Side-chain swaps in an antibody Fv against a DUF4926 protein

The target is a DUF4926 domain-containing protein from Pseudomonadota: MLNINDVIKVSKNIQDNMRAGDLGTVVHIFDQNPPVYEIEFTDNEGHTLTTVPLQKEDMSLYWVASTKKYSN

The starting antibody Fv, numbered sequentially along each chain: VH: EVQLQQSGPGLVKPSQTLSLTCAISGDSVSNSRRAWNWIRQSPSRGLEWLGRTYYSSSWSNDYAVSVKSRITINPDTSKNQFSLQLNSVTPEDTAVYYCARTLTITAVPEANFALGVWGQGTMVTVSS VL: QAVVTQPASVSGSPGQSITISCTGTSSDVFAYDVVSWYQQHPGKAPKLIIYEVSKRPSGISYRFSGSKSGNTASLTISGLQAEDEANYYCSSFYGELSFGGGTKVTVL

In silico complex, binder last:
């Protein structure tokens, strides 16, 4: 289960503009089974490029908000 | 365009406090997507990260272990600046000091460590 | 004590490719992809050229590329030019941000 403000890395190419290794932030969690996470992608100036609903299998944890540590 | 302009004295006596300021134009020190860092560079120890300040729900600081007992980094939102204070300096603190801002690789400032914008540097000599 | 090590110098001729290594002193230094590379010309501040192992900030030539394998990160400069003569520093996160000792690149 992911939490708000967790940072994730996209595990595989999702769309032409969303490639494996891109980083996103969990900004919302939809109450579904399995859960669907709204992921915000930004440019390197912090502007929102897009938000995309993804499932956990499409991403890996990069930064754990609750512990303030990177994840393996 | 974002620019970081450093100021502060270049000569400090041993046992005194080193105090530097980094003024920000083109961005805000309270921008919750940024972290504001101090780094120093000396011939003997190379580049050393000293610490950072950032706003994420509240103001936070992280400091390098080697200077943690002597360092303070403070934001000043009214002047759009952030400062470095390093107490009880010795000649081993002689270095060029840089301020730097992170890229926003993630929207979470504490997860960003790539330093994309740098100040011009301030040579600080600690003379005994 | 150093977290990562770099060679003191690397040289190459114009048009050649060179590679600078950044090796962790412990086997888990590069457990994360928090690797950046900085270029520094004499008298200037460092300039970020690579972040997240292999990504280039806007405005950085594609002649600069980065990679990581095992406990070593690498910076490759292809099509070596006179202006590439500078010091190059890697950085990693190992509890805190740490920099390598730097590598002087000489263009012959």
């Amino acid at each position: 289960m992911l939490n708000i403000n967790d940072v994730i890395k996209v595990s595989k190419n999702i769309q032409d503009n969303m490639r494996a290794g891109d980083l996103g932030t969990v900004v919302h969690i939809f109450d579904q089974n399995p859960p669907v996470y709204e992921i915000e992608f930004t440019d390197n100036e912090g502007h929102t490029l897009t938000t995309v609903p993804l499932q956990k299998e499409d991403m890996s944890l990069y930064w754990v908000a609750s512990t303030k540590k990177y994840s393996n | 365009e974002v620019q970081l302009q450093q100021s502060g004295p270049g000569l400090v006596k041993p046992s005194q406090t080193l105090s530097l300021t980094c003024a920000i134009s083109g961005d805000s020190v309270s921008n919750s997507r940024r972290a504001w860092n101090w780094i120093r560079q000396s011939p003997s120890r190379g580049l050393e990260w000293l610490g950072r300040t950032y706003y994420s729900s509240s103001w936070s600081n992280d400091y390098a272990v080697s200077v943690k007992s002597r360092i303070t980094i403070n934001p000043d939102t009214s002047k759009n600046q952030f400062s470095l204070q390093l107490n009880s300096v010795t000649p081993e603190d002689t270095a060029v000091y840089y301020c730097a801002r992170t890229l926003t690789i993630t929207a979470v400032p504490e997860a960003n460590f790539a330093l994309g914008v740098w100040g011009q540097g301030t040579m600080v000599t600690v003379s005994s | 004590q150093a977290v990562v090590t770099q060679p003191a110098s690397v040289s190459g001729s114009p048009g050649q490719s060179i590679t600078i290594s950044c090796t962790g002193t412990s086997s888990d230094v590069f457990a994360y992809d928090v690797v950046s590379w900085y270029q520094q010309h004499p008298g200037k501040a460092p300039k970020l050229i690579i972040y997240e192992v292999s990504k280039r900030p806007s405005g950085i030539s594609y002649r600069f590329s980065g990679s990581k394998s095992g406990n070593t990160a690498s910076l490759t400069i292809s099509g070596l030019q006179a202006e590439d003569e500078a010091n190059y520093y890697c950085s990693s996160f190992y509890g805190e941000l740490s920099f390598g000792g730097g590598t002087k690149v000489t263009v012959l």

Every structure and every effect on binding described here is a computational prediction, not a measurement.

The first trial swaps VH Leu103 to Phe, and predicted binding is enhanced. Both side chains rest against target Asn44 from the CDR-H3 loop, but a flat ring may cover the asparagine's planar amide better than branched leucine does. Nearby, the backbone hydrogen bonding between VH Thr104 and target Asn44 rearranges, and VH Val108 reaches target Asn5. This variant becomes the incumbent, the design on which the next swap is made.

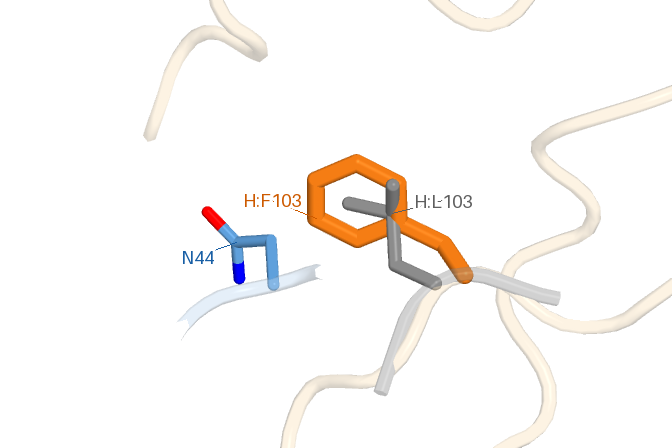
VH Leu103 to Phe beside target Asn44, with the old side chain in gray, the new one in orange and the target in blue. Each close-up shows one of several predicted models, with close polar atoms joined by dashes; some don't hold up in repeat predictions, and the text doesn't count them.

Against the target, the VH Tyr54 to Gln form is predicted to perform far worse than the incumbent. The CDR-H2 tyrosine hydrogen-bonds to target Lys68, whereas the variant cannot be placed reliably on the target. Glutamine can also form hydrogen bonds, so the ring's reach or bulk may be what is missing. Tyrosine stays.

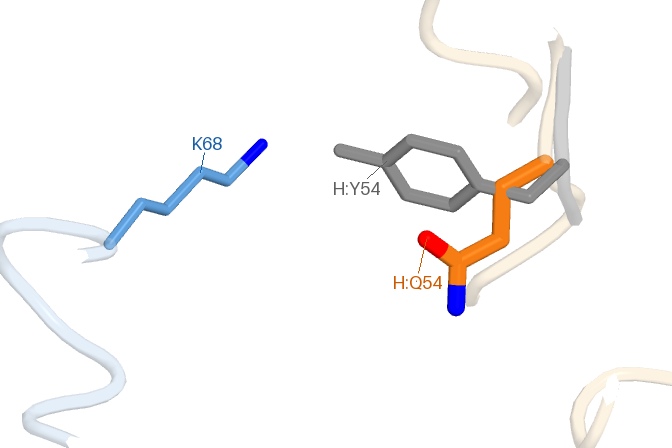
VH Tyr54 to Gln, laid onto the earlier design's pose, with target Lys68.

Pairing VH Arg33 to Pro with VL Tyr51 to Arg is predicted to weaken binding. In CDR-H1, Arg33 forms a salt bridge with target Glu40 and a hydrogen bond to the backbone of target Gly46. Proline, with neither charge nor donor, merely lies against that glycine. VL position 51, in the framework, only grazes target Asn44 before and after, and VL Glu52 loses its hydrogen bond to target Tyr62. The lost salt bridge is a plausible cause, though neither swap is tested alone. Both are dropped.

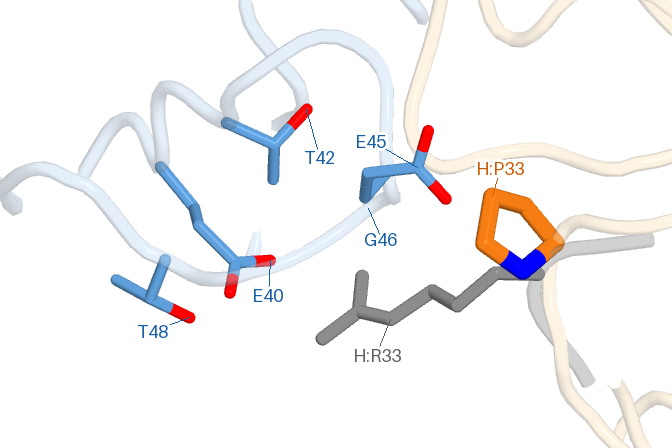
VH Arg33 to Pro with target Glu40, Thr42, Glu45, Gly46 and Thr48.

In the VL Gly95 to Glu variant, predicted recognition of the target is about equal to the incumbent's. Neither residue makes a lasting target contact from this CDR-L3 position, so the added charge apparently has no partner. Glycine is retained.

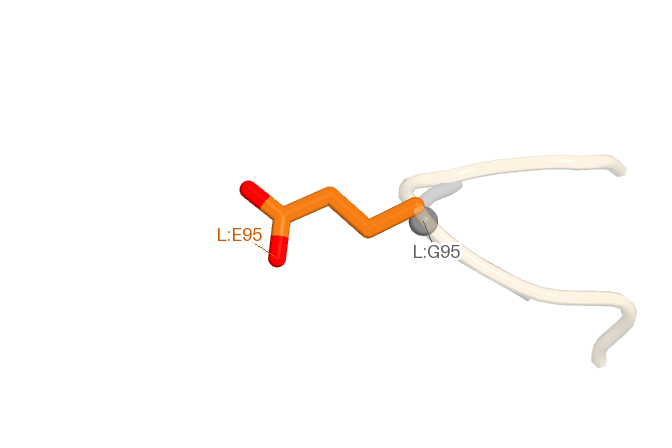
VL Gly95 to Glu, with no target residue close enough to draw.

Swapping VH Arg34 to Phe enhances modelled binding. The CDR-H1 arginine forms a salt bridge with target Glu45 and hydrogen-bonds to its backbone, and phenylalanine replaces both with packing against that residue. In CDR-H3, Thr104 and Ala107 gain backbone hydrogen bonds to target Asn44 and Thr25, respectively, and Val108 meets target Trp63. The salt bridge may be dispensable because VH Arg101 also pairs with target Glu45, and the ring may let CDR-H3 settle closer. The swap is kept.

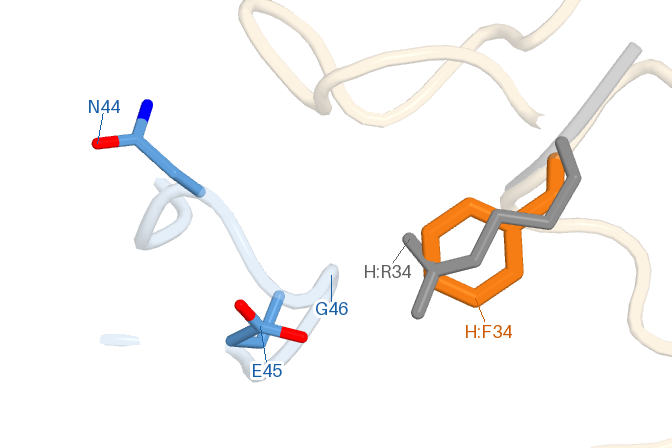
VH Arg34 to Phe with target Asn44, Glu45 and Gly46.

The VL Val34 to Trp form is expected to bind less well than the incumbent. Valine, in CDR-L1, touches target Tyr70. Tryptophan adds a hydrogen bond to it and spreads onto target Leu23 and Tyr62. However, target Tyr70 loses its packing with VH Phe113 and its hydrogen bond to the VH Ala111 backbone, while VH Val108 leaves target Val7. The large indole seems to win its contacts by crowding out CDR-H3, and valine stays.

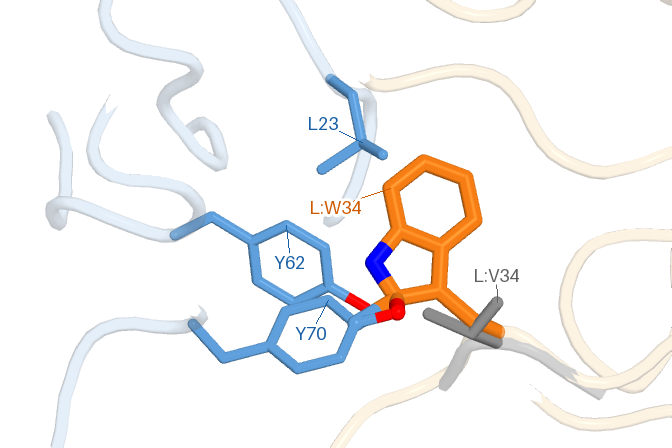
VL Val34 to Trp with target Leu23, Tyr62 and Tyr70.

VL Ala31 to Met is predicted to make binding neither noticeably stronger nor weaker. The CDR-L1 alanine has no consistent target contact, and the longer methionine just brushes target Asn72, probably burying too little surface to matter. The incumbent stands.

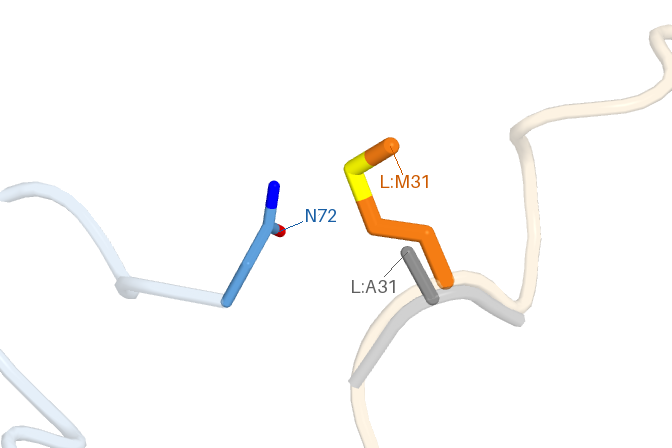
VL Ala31 to Met near target Asn72.

In the VL Phe93 to Tyr variant, computed recognition improves over the incumbent. Either ring packs against target Tyr70 from CDR-L3, and the new hydroxyl finds no evident partner on the target. VH Tyr54 loses its hydrogen bond to target Lys68, and VH Val108 leaves target Thr25, so the contacts do not explain the gain. They do suggest that VH Tyr54 matters for more than that bond. VL Tyr93 is carried forward.

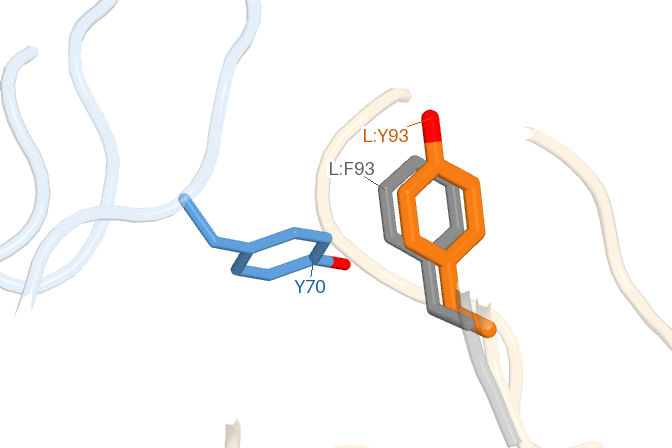
VL Phe93 to Tyr beside target Tyr70.

With VH Glu110 to Leu, predicted binding is greatly diminished. The CDR-H3 glutamate lies against target Trp63, whereas leucine contacts target Leu23 and the antibody adopts a different pose. A packing contact does not necessarily call for a hydrophobic residue: glutamate may lay its methylene groups on the indole while keeping its charged tip in water. The swap is discarded.

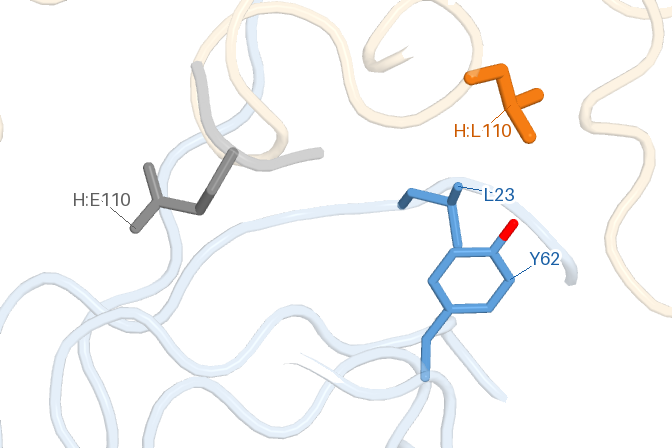
VH Glu110 to Leu, with the old binder laid onto the new pose, near target Leu23 and Tyr62.

Against the target, the form combining VH Val108 to Leu and VL Tyr51 to Phe is predicted to perform worse than the incumbent. Valine sits among target Asn5, Val7 and Trp63, and the longer leucine trades Val7 for Thr25. VL Tyr51 by now hydrogen-bonds to target Asn44, which phenylalanine, lacking the hydroxyl, only skims. This trial cannot separate the shifted packing from the lost bond, and neither swap is kept.

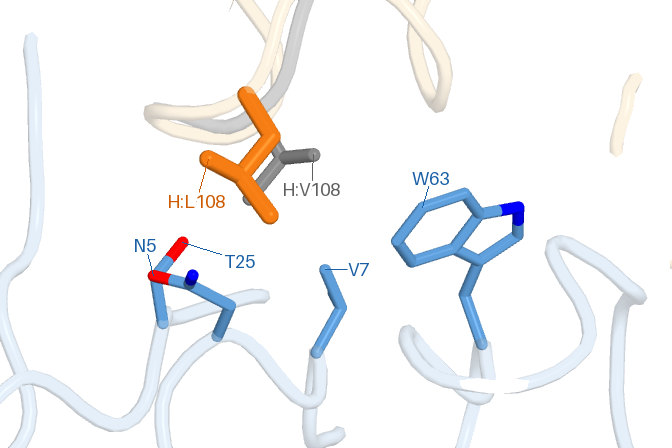
VH Val108 to Leu with target Asn5, Val7, Thr25 and Trp63.

The expected effect of VH Ala111 to Met is that binding weakens. This CDR-H3 alanine touches target Trp63 while its backbone hydrogen-bonds to target Tyr70. Methionine contacts target Val7, Tyr62, Trp63 and Tyr70, but the backbone bond disappears. So do the packing of VH Phe113 on target Tyr70 and the bond from VL Glu52 to target Tyr62. Extra bulk again appears to disturb a close fit, so alanine remains.

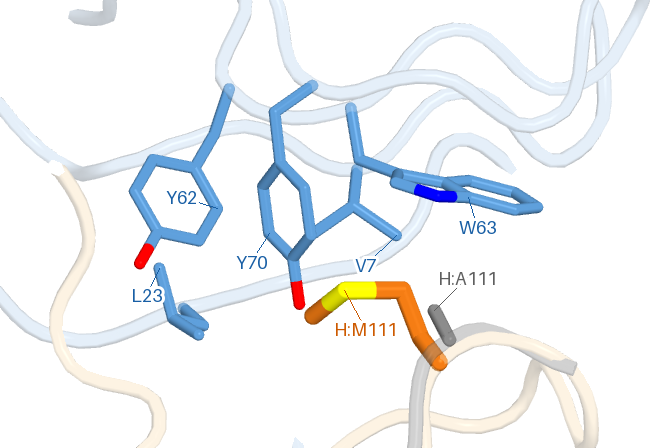
VH Ala111 to Met with target Val7, Leu23, Tyr62, Trp63 and Tyr70.

In the variant with VH Thr104 to Ser and VL Tyr32 to Ile, predicted recognition is better than the incumbent's. Serine gives up threonine's packing on target Asn44 and Gly46, keeps the backbone-to-backbone bond with Asn44, and bonds through its own backbone to target Thr42. In CDR-L1, isoleucine holds on to target Tyr70 but releases Ser71 and Asn72. VH Arg33 also gains a hydrogen bond to target Thr48. Smaller side chains may let the loops seat better, although the credit cannot be divided. Both swaps join the incumbent.

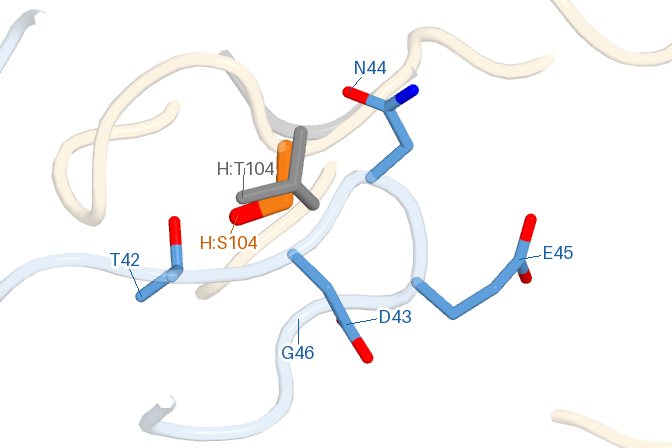
VH Thr104 to Ser with the target stretch from Thr42 to Gly46.

Combining VH Ala111 to Glu with VL Glu52 to Trp sharply diminishes predicted binding. The new glutamate packs against target Trp63 and Tyr70 and hydrogen-bonds to the latter, in place of alanine's backbone bond. In CDR-L2, tryptophan keeps contact with target Leu23 but exchanges the hydrogen bond to target Tyr62 for packing. VH Phe113 again leaves target Tyr70, and VH Val108 leaves target Trp63. Crowding from either swap, or a charge buried among aromatic rings, could be responsible. Both are rejected.

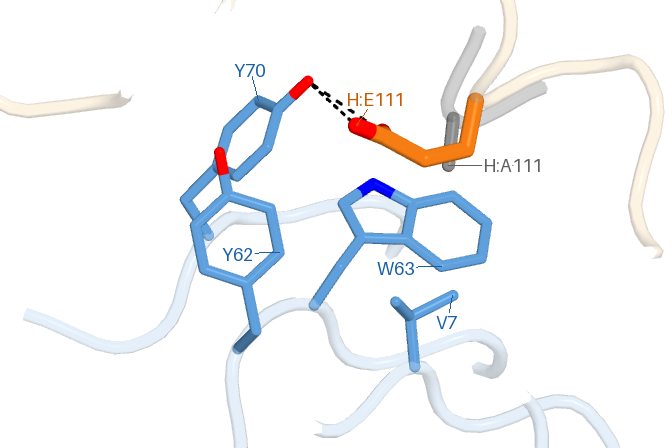
VH Ala111 to Glu with target Val7, Tyr62, Trp63 and Tyr70.

Tried again on the current incumbent, VL Gly95 to Glu is predicted to perform about on a par with it. The position still does not engage the target steadily with either residue, and glycine stays.

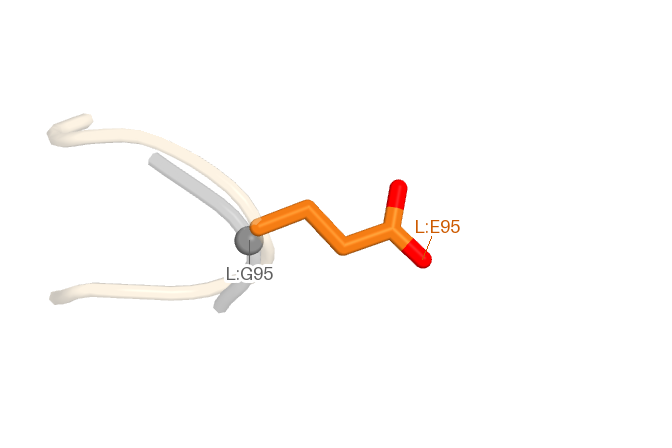
VL Gly95 to Glu, with no target residue near enough to show.

The modelled effect of VL Tyr51 to Met is little change in binding. Tyrosine's hydrogen bond to target Asn44 gives way to a glancing touch, while VH Val108 picks up target Thr25. The bond therefore looks dispensable, which hints that VH Val108 to Leu was the costlier half of its pair. The incumbent is unchanged.

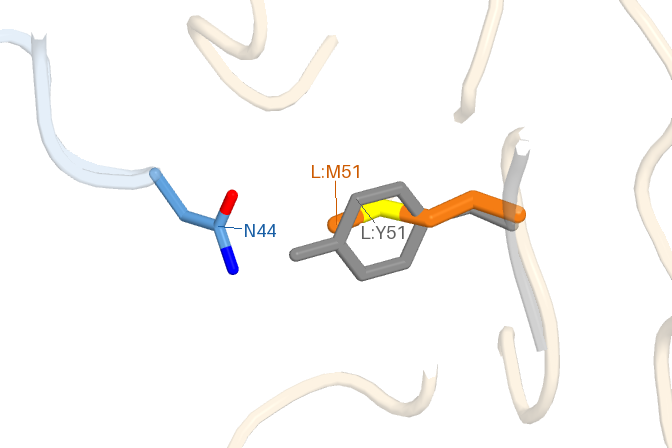
VL Tyr51 to Met near target Asn44.

The best design carries VH Arg34 to Phe, Leu103 to Phe and Thr104 to Ser, together with VL Tyr32 to Ile and Phe93 to Tyr. Its interface is modelled with confidence, and it is predicted to bind far better than the starting design: VH: EVQLQQSGPGLVKPSQTLSLTCAISGDSVSNSRFAWNWIRQSPSRGLEWLGRTYYSSSWSNDYAVSVKSRITINPDTSKNQFSLQLNSVTPEDTAVYYCARTFSITAVPEANFALGVWGQGTMVTVSS VL: QAVVTQPASVSGSPGQSITISCTGTSSDVFAIDVVSWYQQHPGKAPKLIIYEVSKRPSGISYRFSGSKSGNTASLTISGLQAEDEANYYCSSYYGELSFGGGTKVTVL

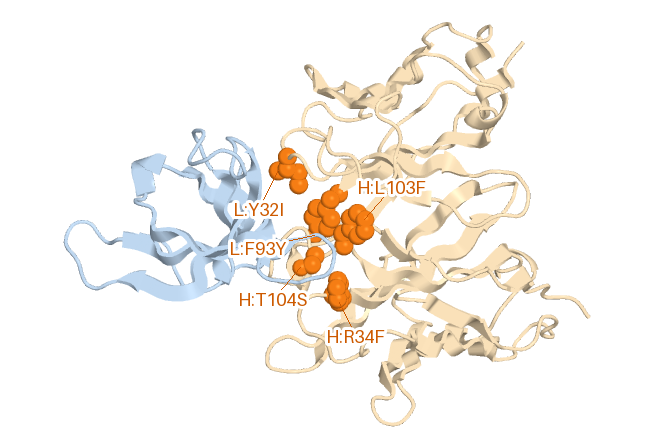
The whole final complex, with the target in pale blue, the binder in pale orange and the side chains that differ from the start as orange spheres.

The predictions favor a binder that serves two kinds of surface. Along the polar target stretch from Glu40 to Thr48, they favor VH Arg33 and Arg101 opposite target Glu40 and Glu45, with aromatic rings at VH 34 and 103 resting on target Glu45 and Asn44. A small residue at VH 104 binds here through its backbone, though serine was tested only alongside VL Ile32.

Around target Val7, Leu23, Trp63 and Tyr70, they favor compact side chains at VH Thr106, Val108 and Ala111 and at VL Val34, with VH Phe113, VL Ile32 and VL Tyr93 gathered around target Tyr70. In the best design, VL Asp33, Glu52 and Lys55 also supply polar partners for target Lys9, Tyr62 and Asp22, respectively.

The predictions argue for keeping VH Tyr54 and Glu110, and show little response to the single swaps at VL 31, 51 and 95. They disfavor added bulk at VH 111 or VL 34: every variant enlarged there makes new contacts of its own, yet loses the packing of VH Phe113 on target Tyr70 and fares worse.